# Fitting a nanobody to a helix and loop on a methyltransferase domain

How does a binder grip a surface that offers so few side chains to hold? This site, on a bacterial S-adenosylmethionine-dependent methyltransferase domain-containing protein, includes a helix where glycines and other small residues sit beside bulky hydrophobic ones. A neighbouring loop mixes greasy and polar groups. A nanobody has to match both the uneven shape and the changing chemistry.

The target sequence is: MPEFDIIVLDPPSLAVRRGDVKASAGGYKFLNLHALRALKPAGLLLTFCCSQHLSLDLFQKIIFGAAVDSGRKVQLLKRVGHPLDHPVSLHHPEGEYLKGLLLNVLE

The starting nanobody is: EVQLVESGGGLVQAGGSLRLSCVASGITIKNRLMAWYRQPPGNERDWVATILRSKTDYADSVKGRFTVSRDNAKNTLYLQMNSLEPEDTATYYCWDFRNSIWGQGTLVTVSS

A model of the two together, with the target as the first chain:
């Protein structure tokens, strides 16, 4: 049962090495899939990736794959990309690689 | 030092069952994002199943036949494989996303 109006998903880097990017993509997909399933209609997901091995484009593809699997209708409201969109946070030691997406679950 | 050790593989007839184990040391698997992957002979590693707490996901090819679970007291991840098919023949690996660590793998051979 969906229970949340807002989820912020900020995992540690799951793509430590270039050779493991495919495996690590599965982790991001899993986390975002279950976050989307937990959101109420009109709910918001702010989701981050701080890996140097995942581009914003690839991260967005992974998230949209999760949205498809969730069965939810999802809109991308905003992309937060490096290098100049946002200051480096203390919560992200690899902050120069920080990528984020703000998503709205319509139904 | 983080180590993952898979076991339980072997030769099995099509339609049979096996349970694989992955014993972890150096980490606690409770509340940890973990997965099973498999590598068919001569092919790339393919995702099989992922688990975090009570949430699980499976590749379409194994849904309904495979179940991932864990025993926190034994710090062990399991993969129960039922209704095995020759296409399930592979070396099976457990994976810890946080440390990006593989085990050495355990071979499953399914004969027709």
């Amino acid at each position: 049962m969906p229970e949340f109006d807002i989820i912020v998903l900020d995992p540690p880097s799951l793509a430590v090495r270039r050779g493991d990017v495919k495996a690590s993509a599965g982790g991001y997909k899993f986390l975002n899939l279950h976050a989307l399933r937990a959101l109420k209609p009109a709910g918001l997901l702010l989701t981050f990736c701080c890996s140097q091995h995942l581009s914003l484009d690839l991260f967005q593809k992974i998230i949209f794959g999760a949205a498809v699997d969730s069965g939810r209708k999802v809109q991308l409201l905003k992309r937060v990309g490096h290098p100049l969109d946002h200051p480096v946070s203390l919560h992200h030691p690899e902050g120069e690689y920080l990528k984020g997406l703000l998503l709205n679950v319509l139904e | 030092e983080v180590q993952l050790v898979e076991s339980g593989g072997g030769l099995v007839q099509a339609g049979g069952s096996l349970r694989l184990s992955c014993v972890a040391s150096g980490i606690t698997i409770k509340n940890r994002l973990m997965a099973w992957y498999r590598q068919p002979p001569g092919n790339e590693r393919d995702w099989v199943a992922t688990i975090l707490r009570s949430k699980t996901d499976y590749a379409d090819s194994v849904k309904g036949r495979f179940t991932v679970s864990r025993d926190n007291a034994k710090n062990t991840l399991y993969l129960q494989m039922n209704s095995l098919e020759p296409e399930d023949t592979a070396t099976y690996y457990c994976w810890d996303f946080r440390n990006s660590i593989w085990g050495q793998g355990t071979l499953v051979t399914v004969s027709s």

All structures and outcomes here are computed, not measured. Residues are numbered sequentially along each chain, without an antibody numbering scheme. Each trial mutates the working design, meaning the best nanobody so far, and is compared with it.

## CDR2 and CDR3 across the site

Trial 1 changes the nanobody by Thr50→Ile + Phe97→His + Ser100→Trp. In CDR2, Thr50 rests against the target's Phe30. In CDR3, Phe97 covers target Ser24, Gly26 and Gly27, while Ser100 touches target Val16 and makes a backbone hydrogen bond with Arg17. The combination comes out behind in the prediction. It has no reliable docked arrangement, so contacts cannot show which mutation is responsible, and the starting design stays.

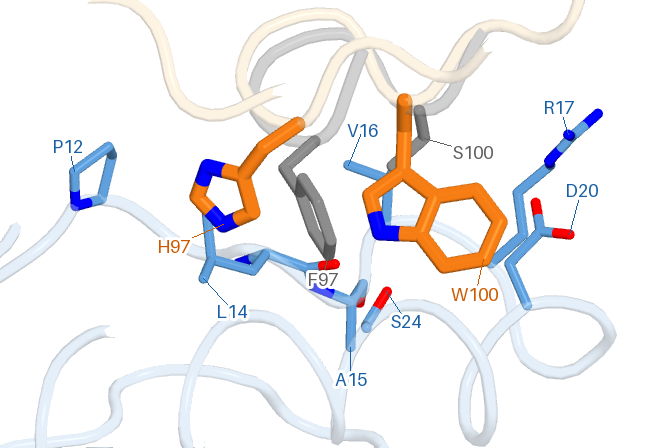
Ser100→Trp and Phe97→His are overlaid on the earlier pose near target Val16, Arg17 and Ser24, with old side chains gray, new ones orange and target residues blue. The close-ups each come from a single predicted structure, whose polar contacts are dashed; the text goes by what most predictions agree on, which may be fewer bonds.

## CDR2 along the helix

Trial 2 is Lys55→Leu, replacing a lysine that lies against the target's Phe30 and His34. The modelled interaction gets stronger, and Leu55 enters the working design. Leucine touches the same residues, although binder Ser100 loses its backbone hydrogen bond to target Arg17. Lysine probably contributes through its hydrocarbon stem, and leucine offers a similar surface without a charge to keep hydrated.

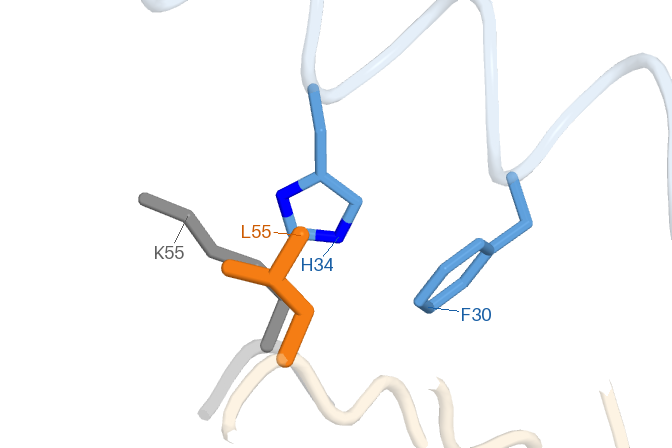
Lys55→Leu is shown beside target Phe30 and His34.

In trial 3, Leu55→Ser puts a small polar residue at that same contact with Phe30 and His34. This scores far below the working design, with no dependable placement on the target. Serine lacks the hydrocarbon reach that lysine and leucine share, which may be what the position needs.

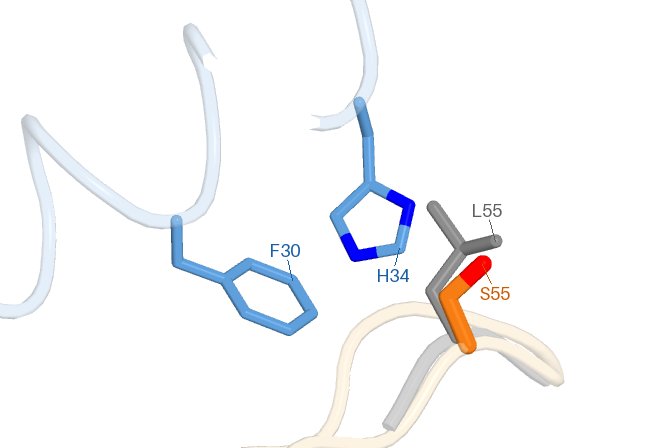
Leu55→Ser appears with target Phe30 and His34.

Trial 4, Thr50→Tyr, enlarges a residue that touches the target's Phe30. The mutation is expected to help and is carried forward. Tyrosine keeps that contact, lies across target Gly26 and Gly27, and hydrogen bonds to their backbone. Glycine leaves the main chain accessible, so a flat ring with a polar tip plausibly suits this patch.

The neighbours adjust too. Binder Phe97 gains target Tyr28 and Leu31 while leaving Ala23, binder Trp95 trades target Asp20 for Ser24, and binder Leu55 lets go of Phe30.

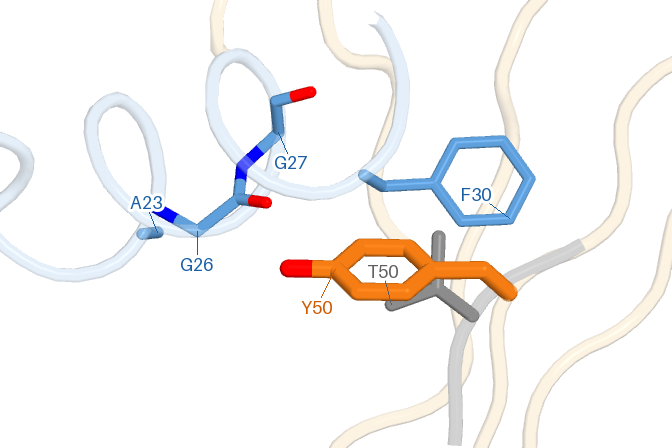
Thr50→Tyr is drawn with target Ala23, Gly26, Gly27 and Phe30.

Trial 5 combines Tyr50→Phe + Leu52→Asn + Arg98→Lys. Tyr50 holds the glycine patch, Leu52 leans on target Phe30, and Arg98, over in CDR3, touches target Pro12 and pairs backbone to backbone with Leu14. The variant falls far behind in the prediction and cannot be placed with confidence. Losing the tyrosine hydroxyl and making position 52 polar are both plausible costs, but neither can be separated from the change at 98.

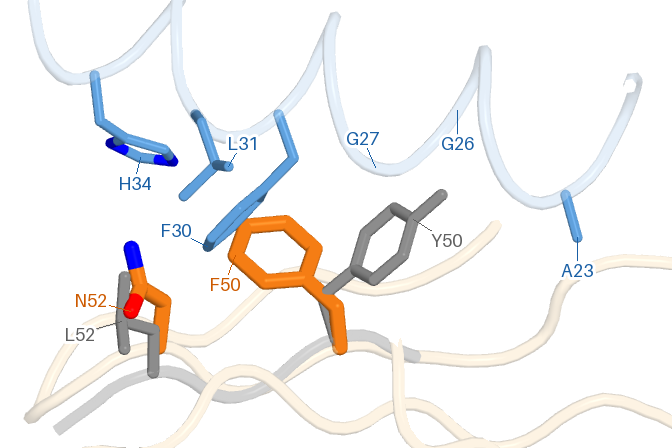
Tyr50→Phe and Leu52→Asn are overlaid on the earlier pose near target Gly26, Gly27, Phe30 and Leu31.

## Where the helix meets the loop

Trial 6 makes Leu52→Tyr + Asn99→Thr + Ser100→His. Beforehand, Leu52 contacts the target's Phe30, Asn99 only grazes its Leu14, and Ser100 now hydrogen bonds to its Asp20. The trio comes out ahead in the prediction, and all three mutations join the working design.

Tyr52 spans target Phe30 and Leu31, and Thr99 settles against Leu14. His100 hydrogen bonds to target Ser13 and the backbone of Leu14 while touching Val16 and Asp20. Wider coverage of the helix and a closer fit to the loop may both contribute, so the credit belongs to the set.

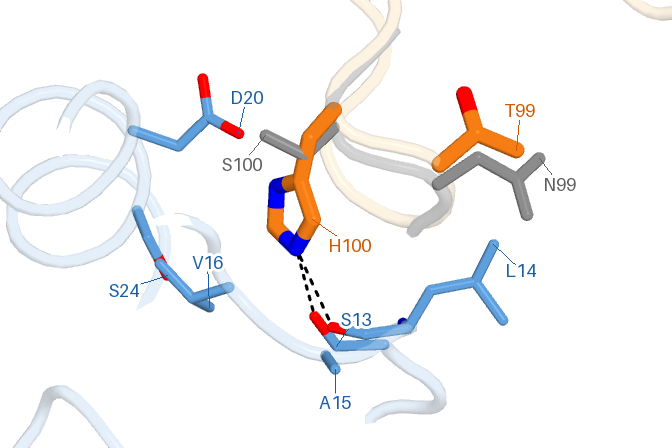
Ser100→His and Asn99→Thr are shown with target Ser13, Leu14, Val16 and Asp20.

Trial 7 is Phe97→Asn. By now this ring bridges the target's loop, at Pro11 and Ser13, and its helix, at Ser24, Gly27, Tyr28 and Leu31. The modelled interaction gets much weaker, and no trustworthy pose emerges. A short amide probably cannot fill the space between loop and helix or match its hydrophobic parts.

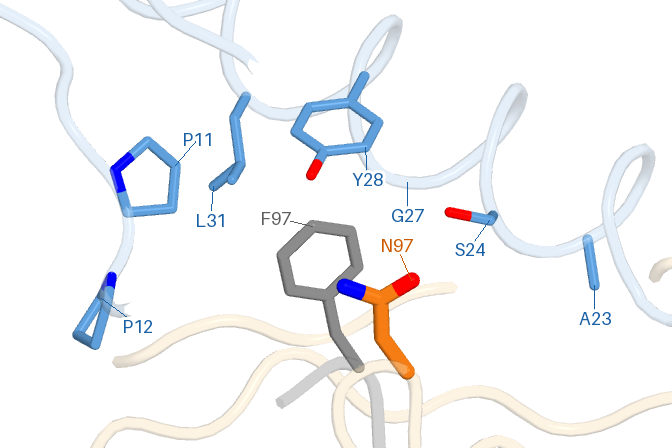
Phe97→Asn appears among target Pro11, Ser24, Gly27, Tyr28 and Leu31.

Trial 8, Tyr52→Gln, replaces the ring lying on target Phe30 and Leu31 with a flexible amide. It is expected to hurt considerably, and the nanobody's position becomes uncertain. Both leucine and tyrosine have served here in working designs, which suggests that this spot calls for nonpolar surface.

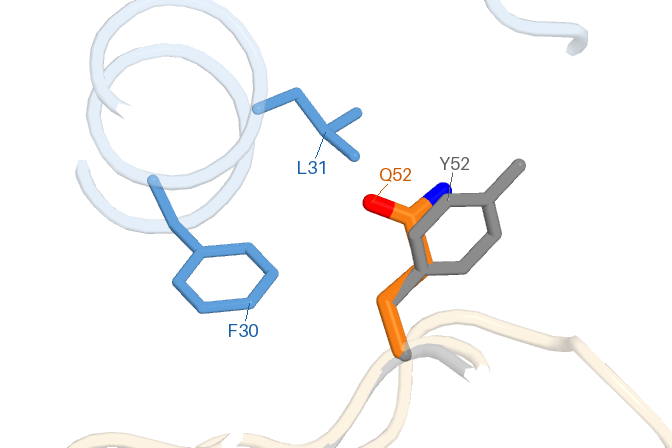
Tyr52→Gln is overlaid on the earlier pose beside target Phe30 and Leu31.

With Phe97→Lys, trial 9 puts a long, charged chain in place of the ring between the target's loop and helix. The variant scores far below the working design and has no convincing docked structure. Lysine has length, but it lacks a broad face, and its charge is probably costly to bury near target Tyr28 and Leu31.

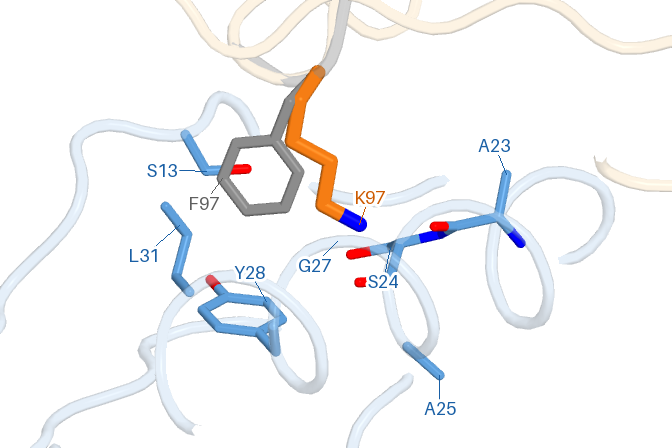
Phe97→Lys is overlaid on the earlier pose near target Ser13, Ser24, Tyr28 and Leu31.

Trial 10 exchanges rings through His100→Tyr. The histidine bonds to target Ser13 and the Leu14 backbone and touches Val16 and Asp20. The prediction puts this variant far behind. Tyrosine instead contacts target Ala15 and Ser24, hydrogen bonding to the latter, and binder Thr99 loses Leu14. The longer side chain apparently cannot reproduce histidine's geometry at the loop, and its new bond does not compensate.

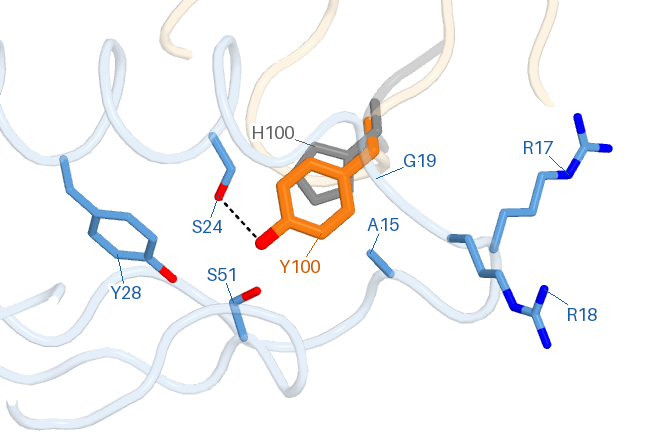
His100→Tyr is drawn with target Ala15, Arg17, Ser24 and Tyr28.

## The helix face around Phe30

Trial 11, Asp57→Glu, lengthens a side chain that touches target Phe30 and hydrogen bonds to His34. The modelled interaction becomes far weaker. Glutamate still reaches Phe30, but the His34 bond disappears, the nanobody shifts, and its Phe97 loses target Ser24. Since the charge is unchanged, the likely issue is where the carboxylate sits.

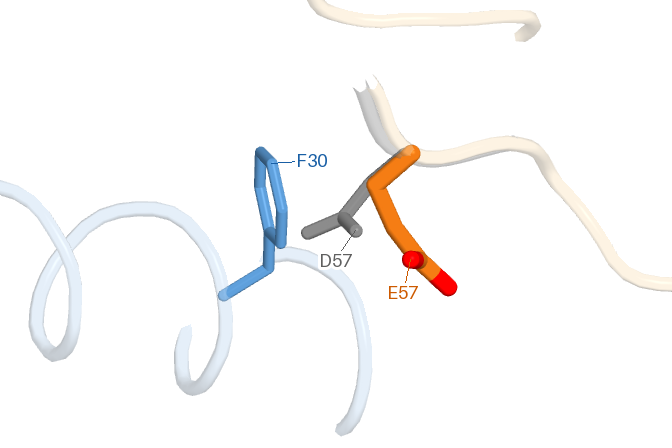
Asp57→Glu is shown by target Phe30, with the earlier binder overlaid on the new pose.

Trial 12 brings together Tyr50→Leu + Tyr52→His + Asp57→Leu. Each original residue touches target Phe30, with Tyr50 also bonding to the glycine backbone, Tyr52 reaching Leu31 and Asp57 bonding to His34. The set is expected to hurt badly, and its placement is unresolved. Leucine side chains cannot make those hydrogen bonds, a reasonable explanation that this trial cannot isolate.

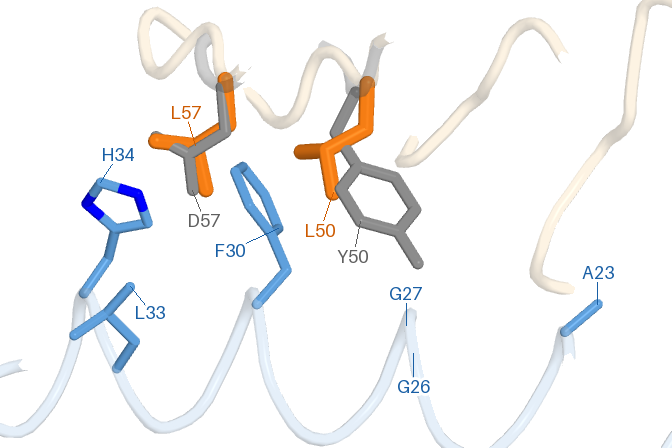
Tyr50→Leu and Asp57→Leu are overlaid on the earlier pose near target Gly26, Gly27, Phe30 and His34.

Trial 13 is Leu33→Ile + Tyr50→Arg + Thr56→Ile. The binder's Leu33, in CDR1, sits against target Gly27, Phe30 and Leu31. Tyr50 covers the glycines and Phe30, and Thr56 just brushes Phe30. This variant scores below the working design.

Arginine covers the same residues as tyrosine and keeps the bond to Gly26, though not the one to Gly27. Ile33 loses Gly27, and Ile56 makes no lasting contact. Binder Leu55 and His100 gain some packing, but CDR3 gives up contacts with target Pro11 and Leu14. Arginine may be a partial stand-in for tyrosine, although its own effect is unknown.

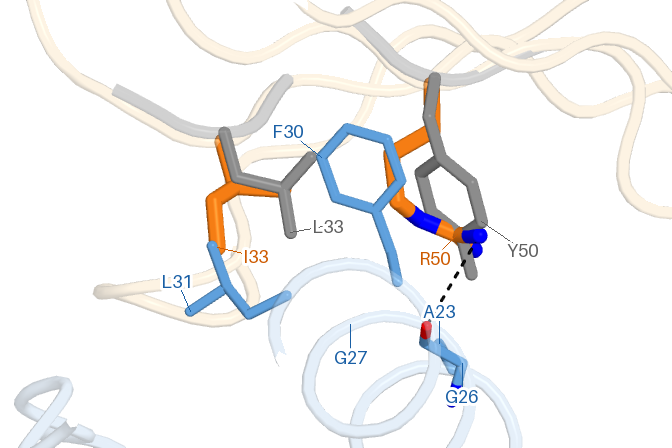
Tyr50→Arg and Leu33→Ile appear with target Gly26, Gly27, Phe30 and Leu31.

Trial 14 makes Tyr50→Lys alone, again replacing the ring that touches Phe30 and bonds to the target's glycines. It lands far behind in the prediction, without a credible pose. Lysine can donate hydrogen bonds, but it has no flat group like those of tyrosine and arginine, so shape probably matters alongside polarity here.

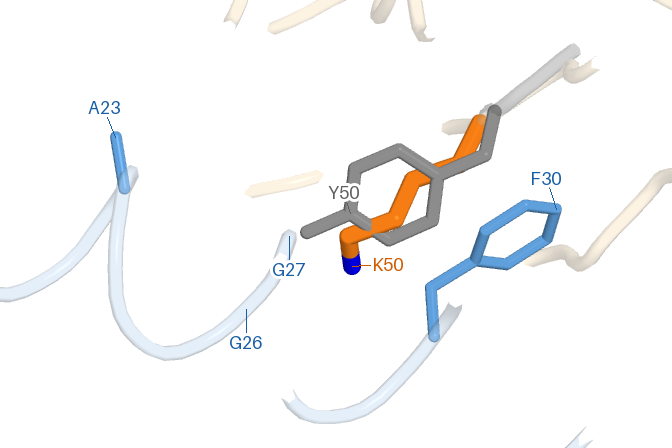
Tyr50→Lys is shown near target Ala23, Gly26, Gly27 and Phe30.

In trial 15, Leu33→Phe adds bulk to the binder's contact with target Gly27, Phe30 and Leu31. The modelled interaction weakens sharply. Phenylalanine touches the same residues, but elsewhere binder Asp57 loses its bond to His34, Phe97 loses Ser24 and Thr99 loses Leu14, even as His100 gains a bond to target Ser24. The larger ring may act as a wedge that nudges the rest of the interface out of place.

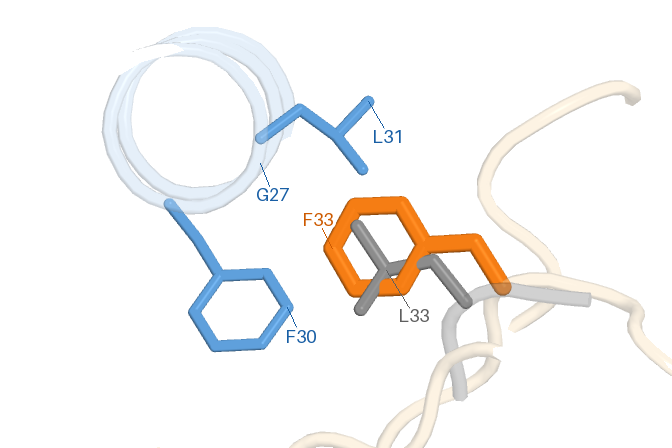
Leu33→Phe is drawn against target Gly27, Phe30 and Leu31.

## CDR3 and its surroundings

Trial 16, Thr99→Ala, trims the side chain that rests on target Leu14. It is expected to hurt a great deal. Alanine only skims target Leu14 and Arg17, and the neighbouring His100 loses its bond to the Leu14 backbone and its contact with Asp20. Threonine may therefore help position its neighbour as well as supplying a contact of its own.

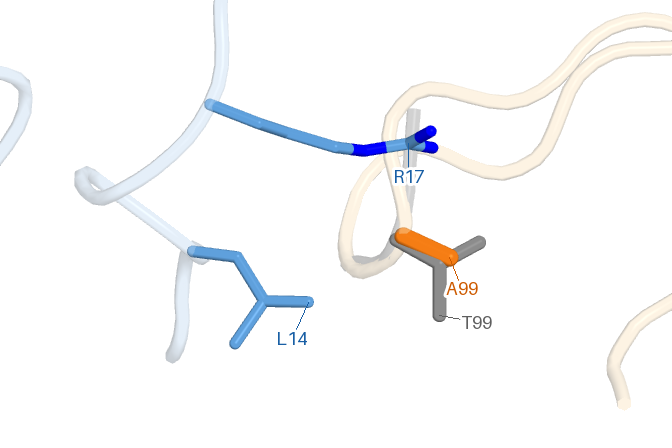
Thr99→Ala appears beside target Leu14 and Arg17.

Trial 17 combines Leu55→Pro + Asp57→Phe + Phe97→Arg. Leu55 touches target His34, Asp57 bonds to that histidine and touches Phe30, and Phe97 bridges loop and helix. The result scores far below the working design, with no reliable binding geometry. Proline restricts the backbone, phenylalanine removes a hydrogen bond partner, and arginine brings charge into a partly hydrophobic space, so any of them could contribute.

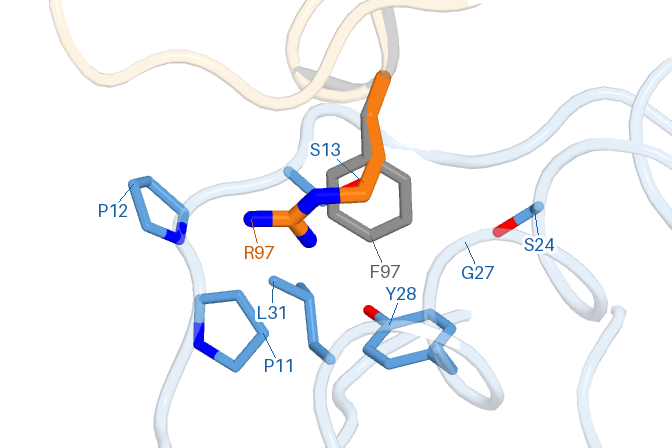
Phe97→Arg is overlaid on the earlier pose among target Pro11, Ser13, Tyr28 and Leu31.

Trial 18, Phe97→Tyr, adds a hydroxyl to the ring contacting target Pro11, Ser13, Ser24, Gly27, Tyr28 and Leu31. It comes out far behind in the prediction. Tyrosine keeps Gly27, Tyr28 and Leu31 and picks up Pro12, but loses the others. Binder His100 and Trp102 gain bonds to target Ser24 and Asp20 respectively, yet Arg98 loses its backbone bond to Leu14, Thr99 its contact there, and His100 its bond to Ser13. There may be no room for the hydroxyl unless CDR3 eases away from the loop.

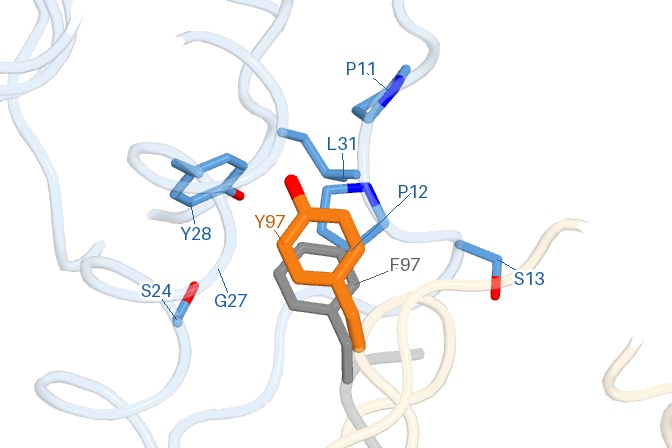
Phe97→Tyr is shown among target Pro11, Pro12, Ser13, Gly27, Tyr28 and Leu31.

## The whole interface

The best design overall is the one from trial 6, carrying Thr50→Tyr + Leu52→Tyr + Lys55→Leu + Asn99→Thr + Ser100→His. It scores far above the starting nanobody in the prediction, and its interface is modelled with moderate confidence.

Its sequence is: EVQLVESGGGLVQAGGSLRLSCVASGITIKNRLMAWYRQPPGNERDWVAYIYRSLTDYADSVKGRFTVSRDNAKNTLYLQMNSLEPEDTATYYCWDFRTHIWGQGTLVTVSS

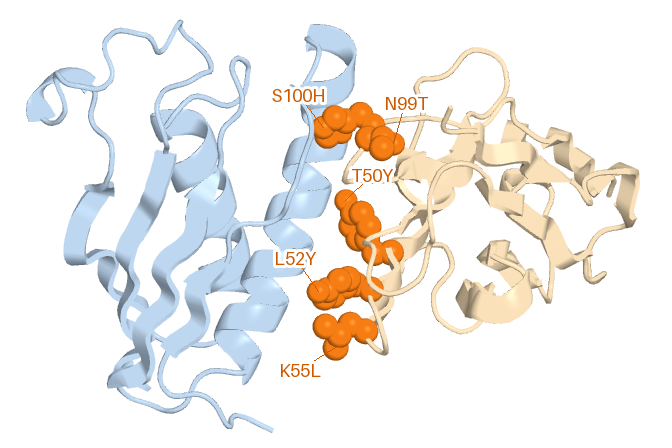
The final complex shows the target in pale blue and the nanobody in pale orange, with side chains that differ from the start as orange spheres.

Along the target's helix, the predictions favor a flat hydrogen bonding residue, tyrosine, at binder position 50 over Gly26 and Gly27. Around target Phe30, Leu31 and His34 they favor well-sized nonpolar surface, with leucine at binder positions 33 and 55 and tyrosine at 52, plus a short aspartate at 57 to bond with His34. Binder Tyr37, Trp95 and Trp102 surround target Ala23, but no trial tests them.

Toward the target's loop, the predictions favor an unadorned phenylalanine ring at binder position 97, threonine at 99 against Leu14, and histidine at 100 to bond with Ser13 and the Leu14 backbone. They argue against small polar or flexible polar replacements at 52, 55 and 97, against lysine at 50, and against extra bulk at 33 or 100. Even conservative growth at 57 or 97 is predicted to be costly, so a mutation here is best judged by what happens to its neighbours' contacts as well as its own.